Editing an antibody Fv against a Chloroflexota growth inhibitor

The binder covers a patch of strands and loops where leucines, a proline and a tyrosine form a hydrophobic center, bordered by mostly basic side chains. This surface belongs to a growth inhibitor from an unclassified Chloroflexota bacterium.

Target sequence: MIGFNRGDVILINFVFSDESGIKLRPAIVVSSDDYHQGRNESVILAVTSRIDRLLIGDHVMADWKEAGLLYPSVATGIIRTINQDMIDRKLGTISSADMRAIDSNLHIMLNLS

Starting Fv: VH: EVQLVESGGGLVQPGGSLRLSCAASGFTSSDFYLHWVRQAPGKGLEWVASIRTNFGSTSYADSVKGRFTISADTSKNTAYLQMNSLRAEDTAVYYCARSVYGPLDYWGQGTLVTVSS VL: DIQMTQSPSSLSASVGDRVTITCRASQSVGDDLAWYQQKPGKAPKLLIYSATNLHSGVPSRFSGSRSGTDFTLTISSLQPEDFATYYCQQDFSNPLTFGQGTKVEIK

Folding the sequences together gives this model.
Amino acid sequence: MIGFNRGDVILINFVFSDESGIKLRPAIVVSSDDYHQGRNESVILAVTSRIDRLLIGDHVMADWKEAGLLYPSVATGIIRTINQDMIDRKLGTISSADMRAIDSNLHIMLNLS
Amino acid sequence: EVQLVESGGGLVQPGGSLRLSCAASGFTSSDFYLHWVRQAPGKGLEWVASIRTNFGSTSYADSVKGRFTISADTSKNTAYLQMNSLRAEDTAVYYCARSVYGPLDYWGQGTLVTVSS
Amino acid sequence: DIQMTQSPSSLSASVGDRVTITCRASQSVGDDLAWYQQKPGKAPKLLIYSATNLHSGVPSRFSGSRSGTDFTLTISSLQPEDFATYYCQQDFSNPLTFGQGTKVEIK
């Protein structure tokens, strides 16, 4: 089975026109491997290069280059469920330090701790 | 370390053909969009064509559809622009440029194509 | 197709001046706008991506901003090496489109 794992840094296809091509956006898989069993969805955090304004749930990635991103990046608190068919490819894997920060932010923003 | 190098420009008669090459090196992935952007003498930049290097998906400006063909050889990390039925208005410097998900972050030096009798 | 309209077409300014170049998109492009600098006889080089972010190695006197479909490139204190033509470009959708360019001349 070809699948994606929690912590994968991915590019997501957004289709804006039948003829114009695909607009790719980076994201981080935060849904567990157990969540992926028996379904074709993943839960992701949107990634942005807008480092000039941070909101609750945002994390400035320390190891963005090692994770395969091309630019200094923020893992945002914007959670989306996507169909895995929208995933263009994997860029890399988030570092343990950045994932721990994201986990902390998820607890805060969803009021789980 | 990261380079895009164009070649293949020159002088050609109207109705003639020419093939441009863009060799990419130093990139960590071979899967990106490679674009041809041209600039007529004294004019601005005009997008011409794009290819996704590993999948062959292509797009073209209306001004070149049916006359130009973009292709890629992934084993050589090289894209090509086959230009047929050339016209005087195709005279320009042709740049290749790269994107993955965002801007054209790397550009080649350009190669001059002159279409003149 | 998304048209990008730059103004002015050209300007002259002295070293130390604040220079502002504007670019308007004919429809929403979100933050998917880049600015390029091109010196005579050279390839364009990326200055600003995602409307506001400085590309690596670009001096901090350059900045970008967005208000709706209006985008601005600002040079806070013009330097002699900033003599060039500047282009905006949307990467929201194909066809990729550029503004017509703004030539900045140093007096």

All structures and binding effects here are computed, not measured. Numbering runs sequentially along each chain rather than by an antibody scheme, and binder residues are marked VH or VL.

At the start, VH Y101 in CDR-H3 lies against target L11, L24, P26, L70 and Y71 and hydrogen bonds to the L70 backbone. Around it, VH D31 pairs with target R89, while VL D31, D32 and D91 pair with target R50, R25 and K23, respectively. Each design is built on the best so far, the incumbent, and compared with it.

The first design changes R to K at VH position 52 and F to K at VH position 55, both in CDR-H2. Predicted affinity increases, and this becomes the incumbent. VH K52 keeps the arginine's salt bridge to target D88 and stays near the like-charged R89. VH K55 just reaches target D88, whereas the phenylalanine had no steady contact. Extra positive charge near that carboxylate may help, though neither edit is isolated.

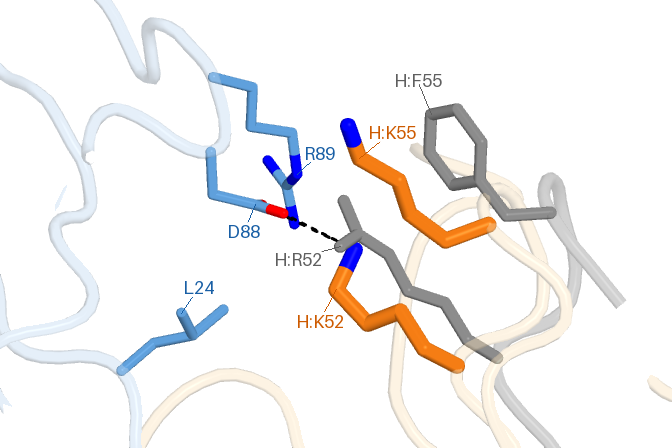
R to K at VH position 52 and F to K at VH position 55, old side chains gray and new ones orange, with target L24, D88 and R89 in blue. The close-ups each come from a single predicted structure, whose polar contacts are dashed; the text goes by what most predictions agree on, which may be fewer bonds.

Y to F at VH position 101, with D to A at VH position 105, is strongly disfavored by the calculation. The edits remove the groups that hydrogen bond to the target's L70 backbone and to Y71. No reliable pose emerges, so blaming those losses is an inference.

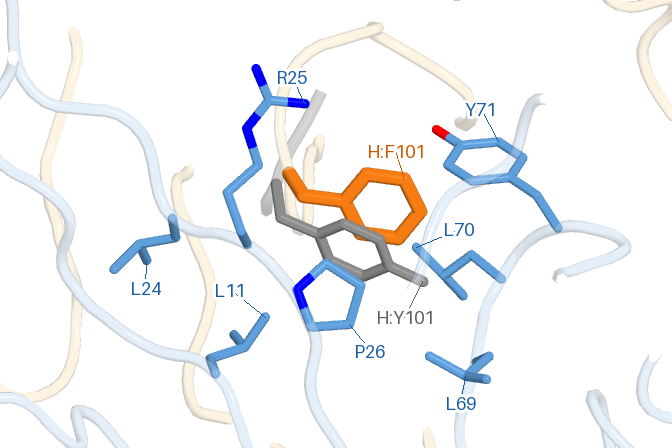
Y to F at VH position 101, among target L11, L24, P26, L70 and Y71.

Combining V to K at VH position 100 with D to W at VL position 91 is predicted to destabilize the complex severely. The Fv cannot be placed with confidence. Plausibly, lysine is a poor substitute for valine against the hydrophobic target L70, and tryptophan cannot replace the CDR-L3 salt bridge to target K23.

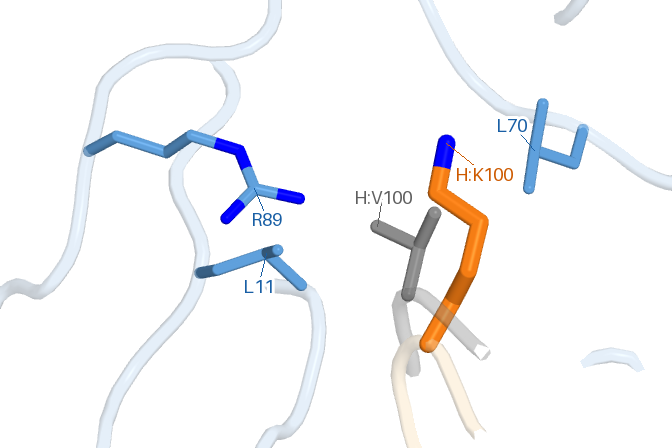
V to K at VH position 100, with target L11, L70 and R89.

With S to D at VH position 59 and Y to W at VH position 101, predicted affinity decreases sharply. The serine only grazed target S20, whereas the tyrosine occupied the hydrophobic center. A larger indole without the hydroxyl may fit badly there, but the new pose is too uncertain to tell.

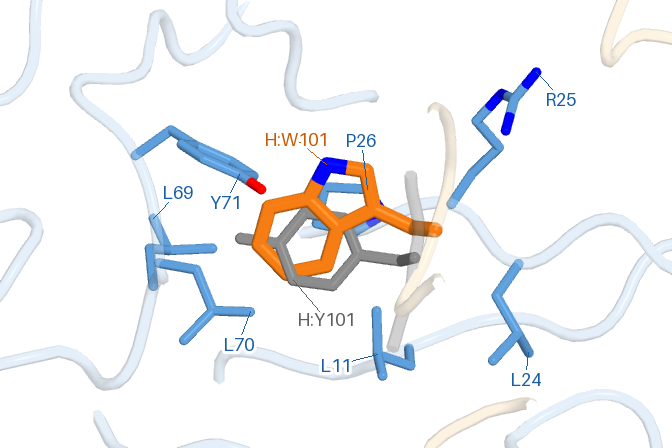
Y to W at VH position 101, among target L11, L24, P26, L70 and Y71.

The next design takes D to T at VH position 31 and D to E at VL position 31, and the calculation disfavors it. VH T31 still rests on target R89 and keeps its backbone hydrogen bond, but loses the salt bridge. VL E31 retains the pairing with target R50. The lost charge pair may outweigh both the relief of repulsion from target D88 and a new hydrogen bond between VH S29 and target R89.

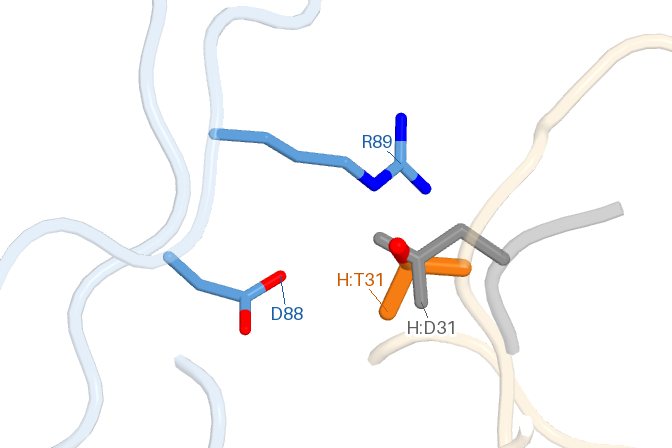
D to T at VH position 31, beside target D88 and R89.

D to K at VH position 31, together with G to D at VH position 102, brings a large decrease in predicted affinity. No dependable pose is available. The lysine would face target R89 with a like charge, and the aspartate may crowd CDR-H3 where glycine only brushed target K23.

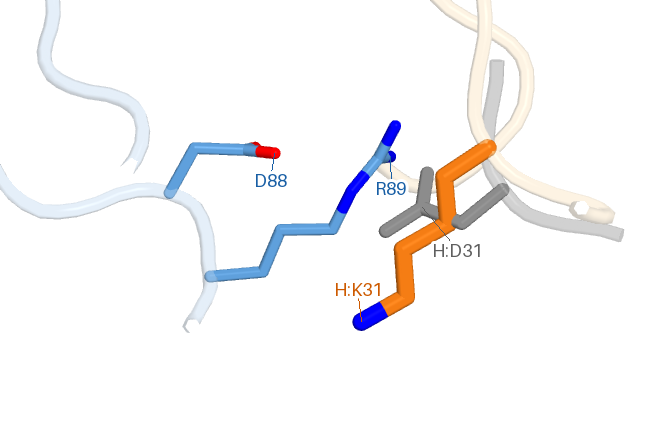
D to K at VH position 31, beside target D88 and R89.

On its own, D to Y at VH position 105 is predicted to destabilize the complex greatly. The ring lies against target L70 and Y71, but the aspartate's hydrogen bond to Y71 is gone. Added hydrophobic contact apparently cannot replace that polar interaction.

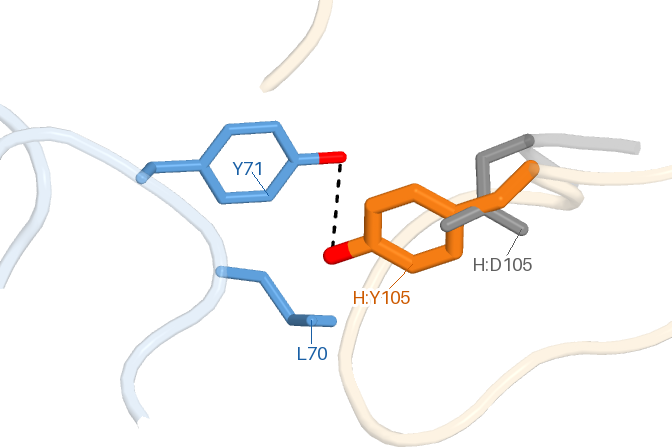
D to Y at VH position 105, with target L70 and Y71.

Pairing Y to F at VH position 101 with F to T at VL position 92 is heavily disfavored by the calculation. VL F92 made only glancing contact with target R25, so suspicion falls again on the missing hydroxyl, although there is no trustworthy pose and either edit could contribute.

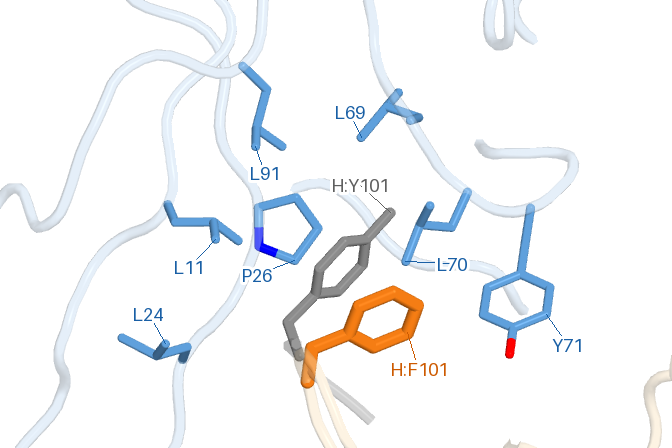
Y to F at VH position 101, with target L11, L24, P26, L70, Y71 and L91.

For S to Y at VH position 29 plus S to N at VH position 59, predicted affinity decreases. VH Y29 gives up the serine's light touch on target R89 and finds no steady partner, while VH N59 trades a marginal contact with target S20 for one with I22. The salt bridge from VH D31 to target R89 also disappears, which may be the real cost.

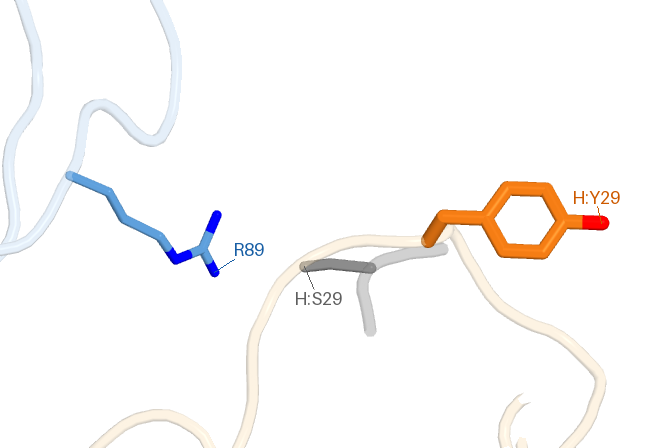
S to Y at VH position 29, with target R89.

N to S at VL position 53, in CDR-L2, is predicted to stabilize the complex substantially and is carried forward. Serine keeps the hydrogen bond to the target S49 backbone but drops the one to its side chain. Meanwhile VL S50 settles against target S49 and R50, and VL T52 gains a hydrogen bond to target D52. The shorter side chain probably lets the loop sit closer.

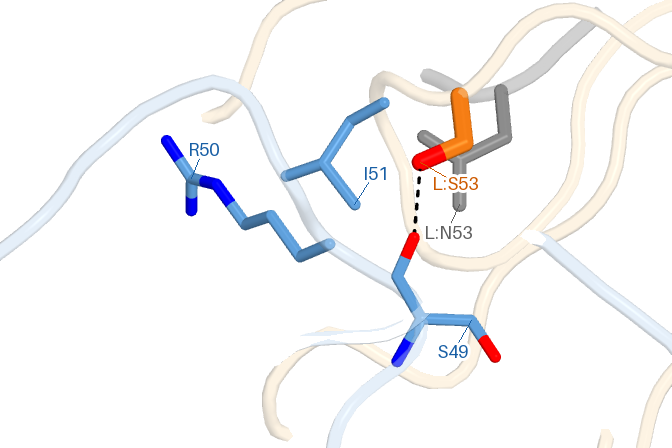
N to S at VL position 53, beside target S49, R50 and I51.

Changing S to L at VH position 57 and D to R at VL position 91 is disfavored by the calculation. The leucine finds new contact with target I22, but VL R91 loses the salt bridge to target K23 and holds no steady contact. The charge reversal likely costs more than the leucine adds.

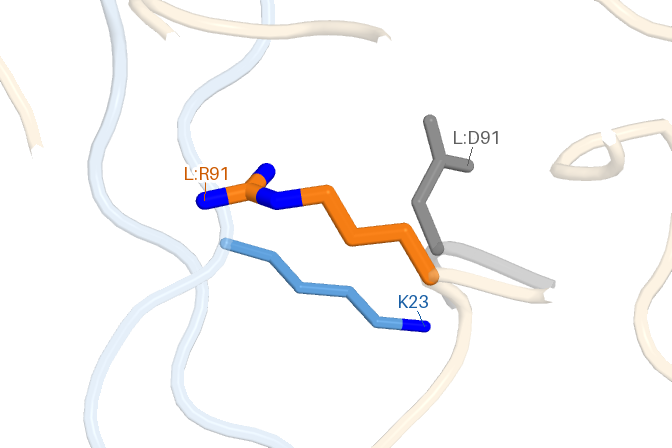
D to R at VL position 91, with target K23.

S to E at VH position 29, with Y to L at VH position 101, lowers predicted affinity steeply. The glutamate only skims target L70 and R89, and VH D31 loses its salt bridge. The leucine still meets target L70 and Y71 but misses L11, L24, P26 and the backbone hydrogen bond, suggesting it is too short to span the center.

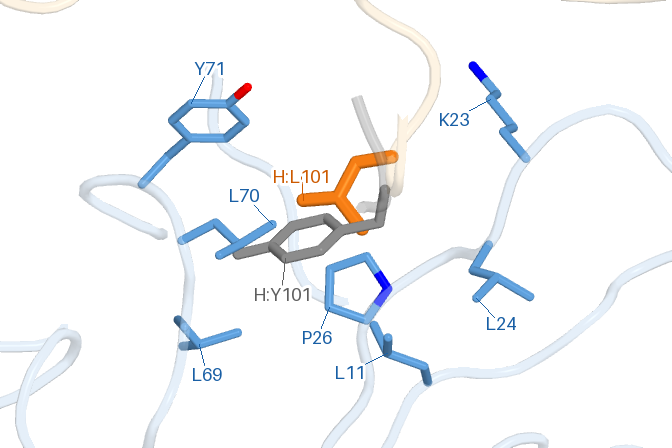
Y to L at VH position 101, among target L11, L24, P26, L70 and Y71.

Y to D at VH position 101, alone, is predicted to destabilize the complex severely. The pose is unresolved, but a short carboxylate would presumably be costly to bury among the leucines that surrounded the ring.

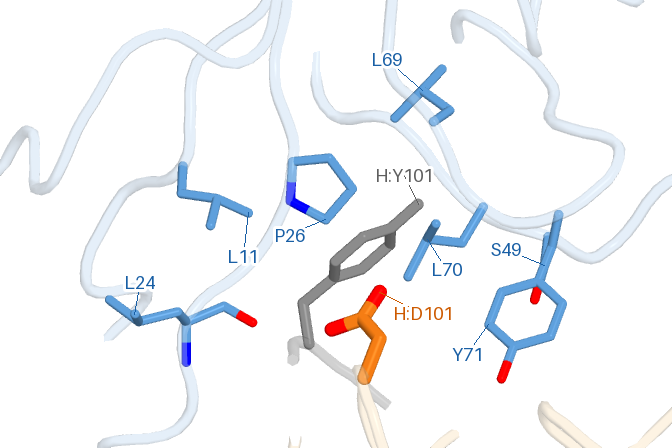
Y to D at VH position 101, among target L11, L24, P26, L70 and Y71.

Y to F at VH position 101, now by itself, is strongly disfavored by the calculation. Removing just the hydroxyl is enough to leave the Fv without a reliable placement. Its hydrogen bond to the target L70 backbone probably anchors the ring.

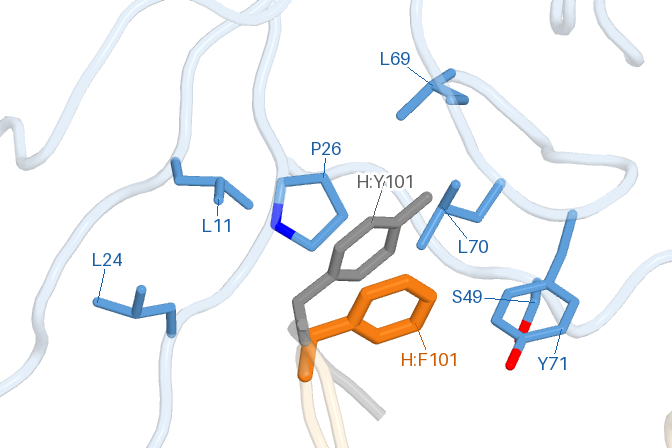
Y to F at VH position 101, with target L11, L24, P26, S49, L70 and Y71.

With Y to I at VH position 33 and N to H at VL position 94, predicted affinity increases, and both edits join the incumbent. VH I33 keeps the tyrosine's contact with target L24 and adds I22. Where the asparagine merely brushed target G21, VL H94 lies against G21 and I22 and hydrogen bonds to the I22 backbone. Better enclosure of this target loop may explain the gain, which belongs to the pair.

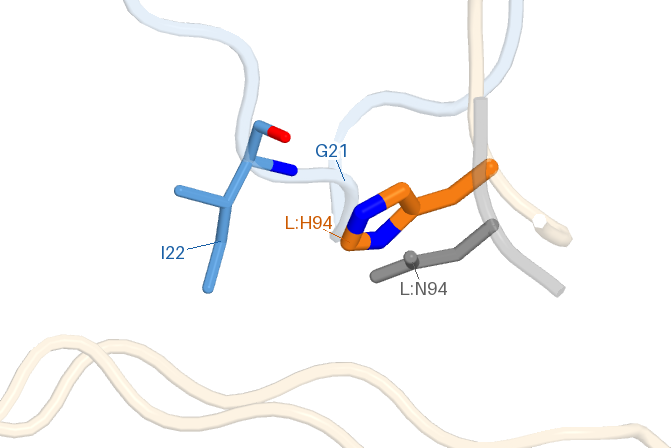
N to H at VL position 94, beside target G21 and I22.

That design is the best overall, with a confidently modelled interface and a large increase in predicted affinity over the start. It carries VH I33, K52 and K55, and VL S53 and H94.

Final Fv: VH: EVQLVESGGGLVQPGGSLRLSCAASGFTSSDFILHWVRQAPGKGLEWVASIKTNKGSTSYADSVKGRFTISADTSKNTAYLQMNSLRAEDTAVYYCARSVYGPLDYWGQGTLVTVSS VL: DIQMTQSPSSLSASVGDRVTITCRASQSVGDDLAWYQQKPGKAPKLLIYSATSLHSGVPSRFSGSRSGTDFTLTISSLQPEDFATYYCQQDFSHPLTFGQGTKVEIK

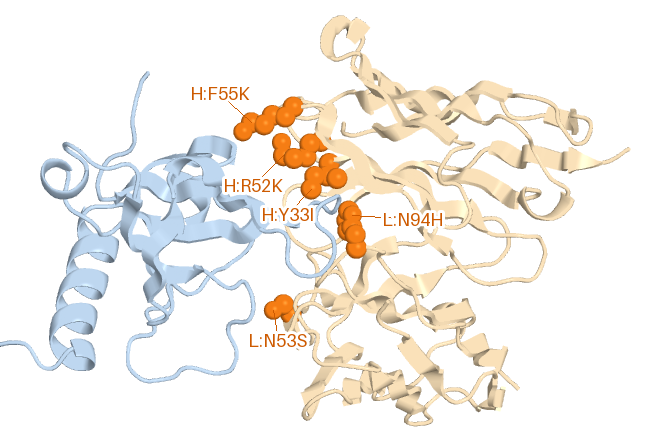
The whole final complex, target pale blue and binder pale orange, with side chains that differ from the start as orange spheres.

The predictions favor, above all, tyrosine at VH position 101, with a ring to cover the hydrophobic center and a hydroxyl to reach the target backbone. Beside it, they favor keeping nonpolar VH V100 and P103 and the hydrogen-bonding VH D105. The rim appears to want complementary charge: acids at VH position 31 and VL positions 31, 32 and 91, and lysines at VH positions 52 and 55, both of which pair with target D88 in the final model. A small polar residue suits VL position 53, and VH I33 with VL H94 suits the loop around target I22. The calculations argue against replacing the central tyrosine, even with phenylalanine, removing or reversing the acids facing target R89 and K23, or trading the hydrogen bond to target Y71 for aromatic bulk.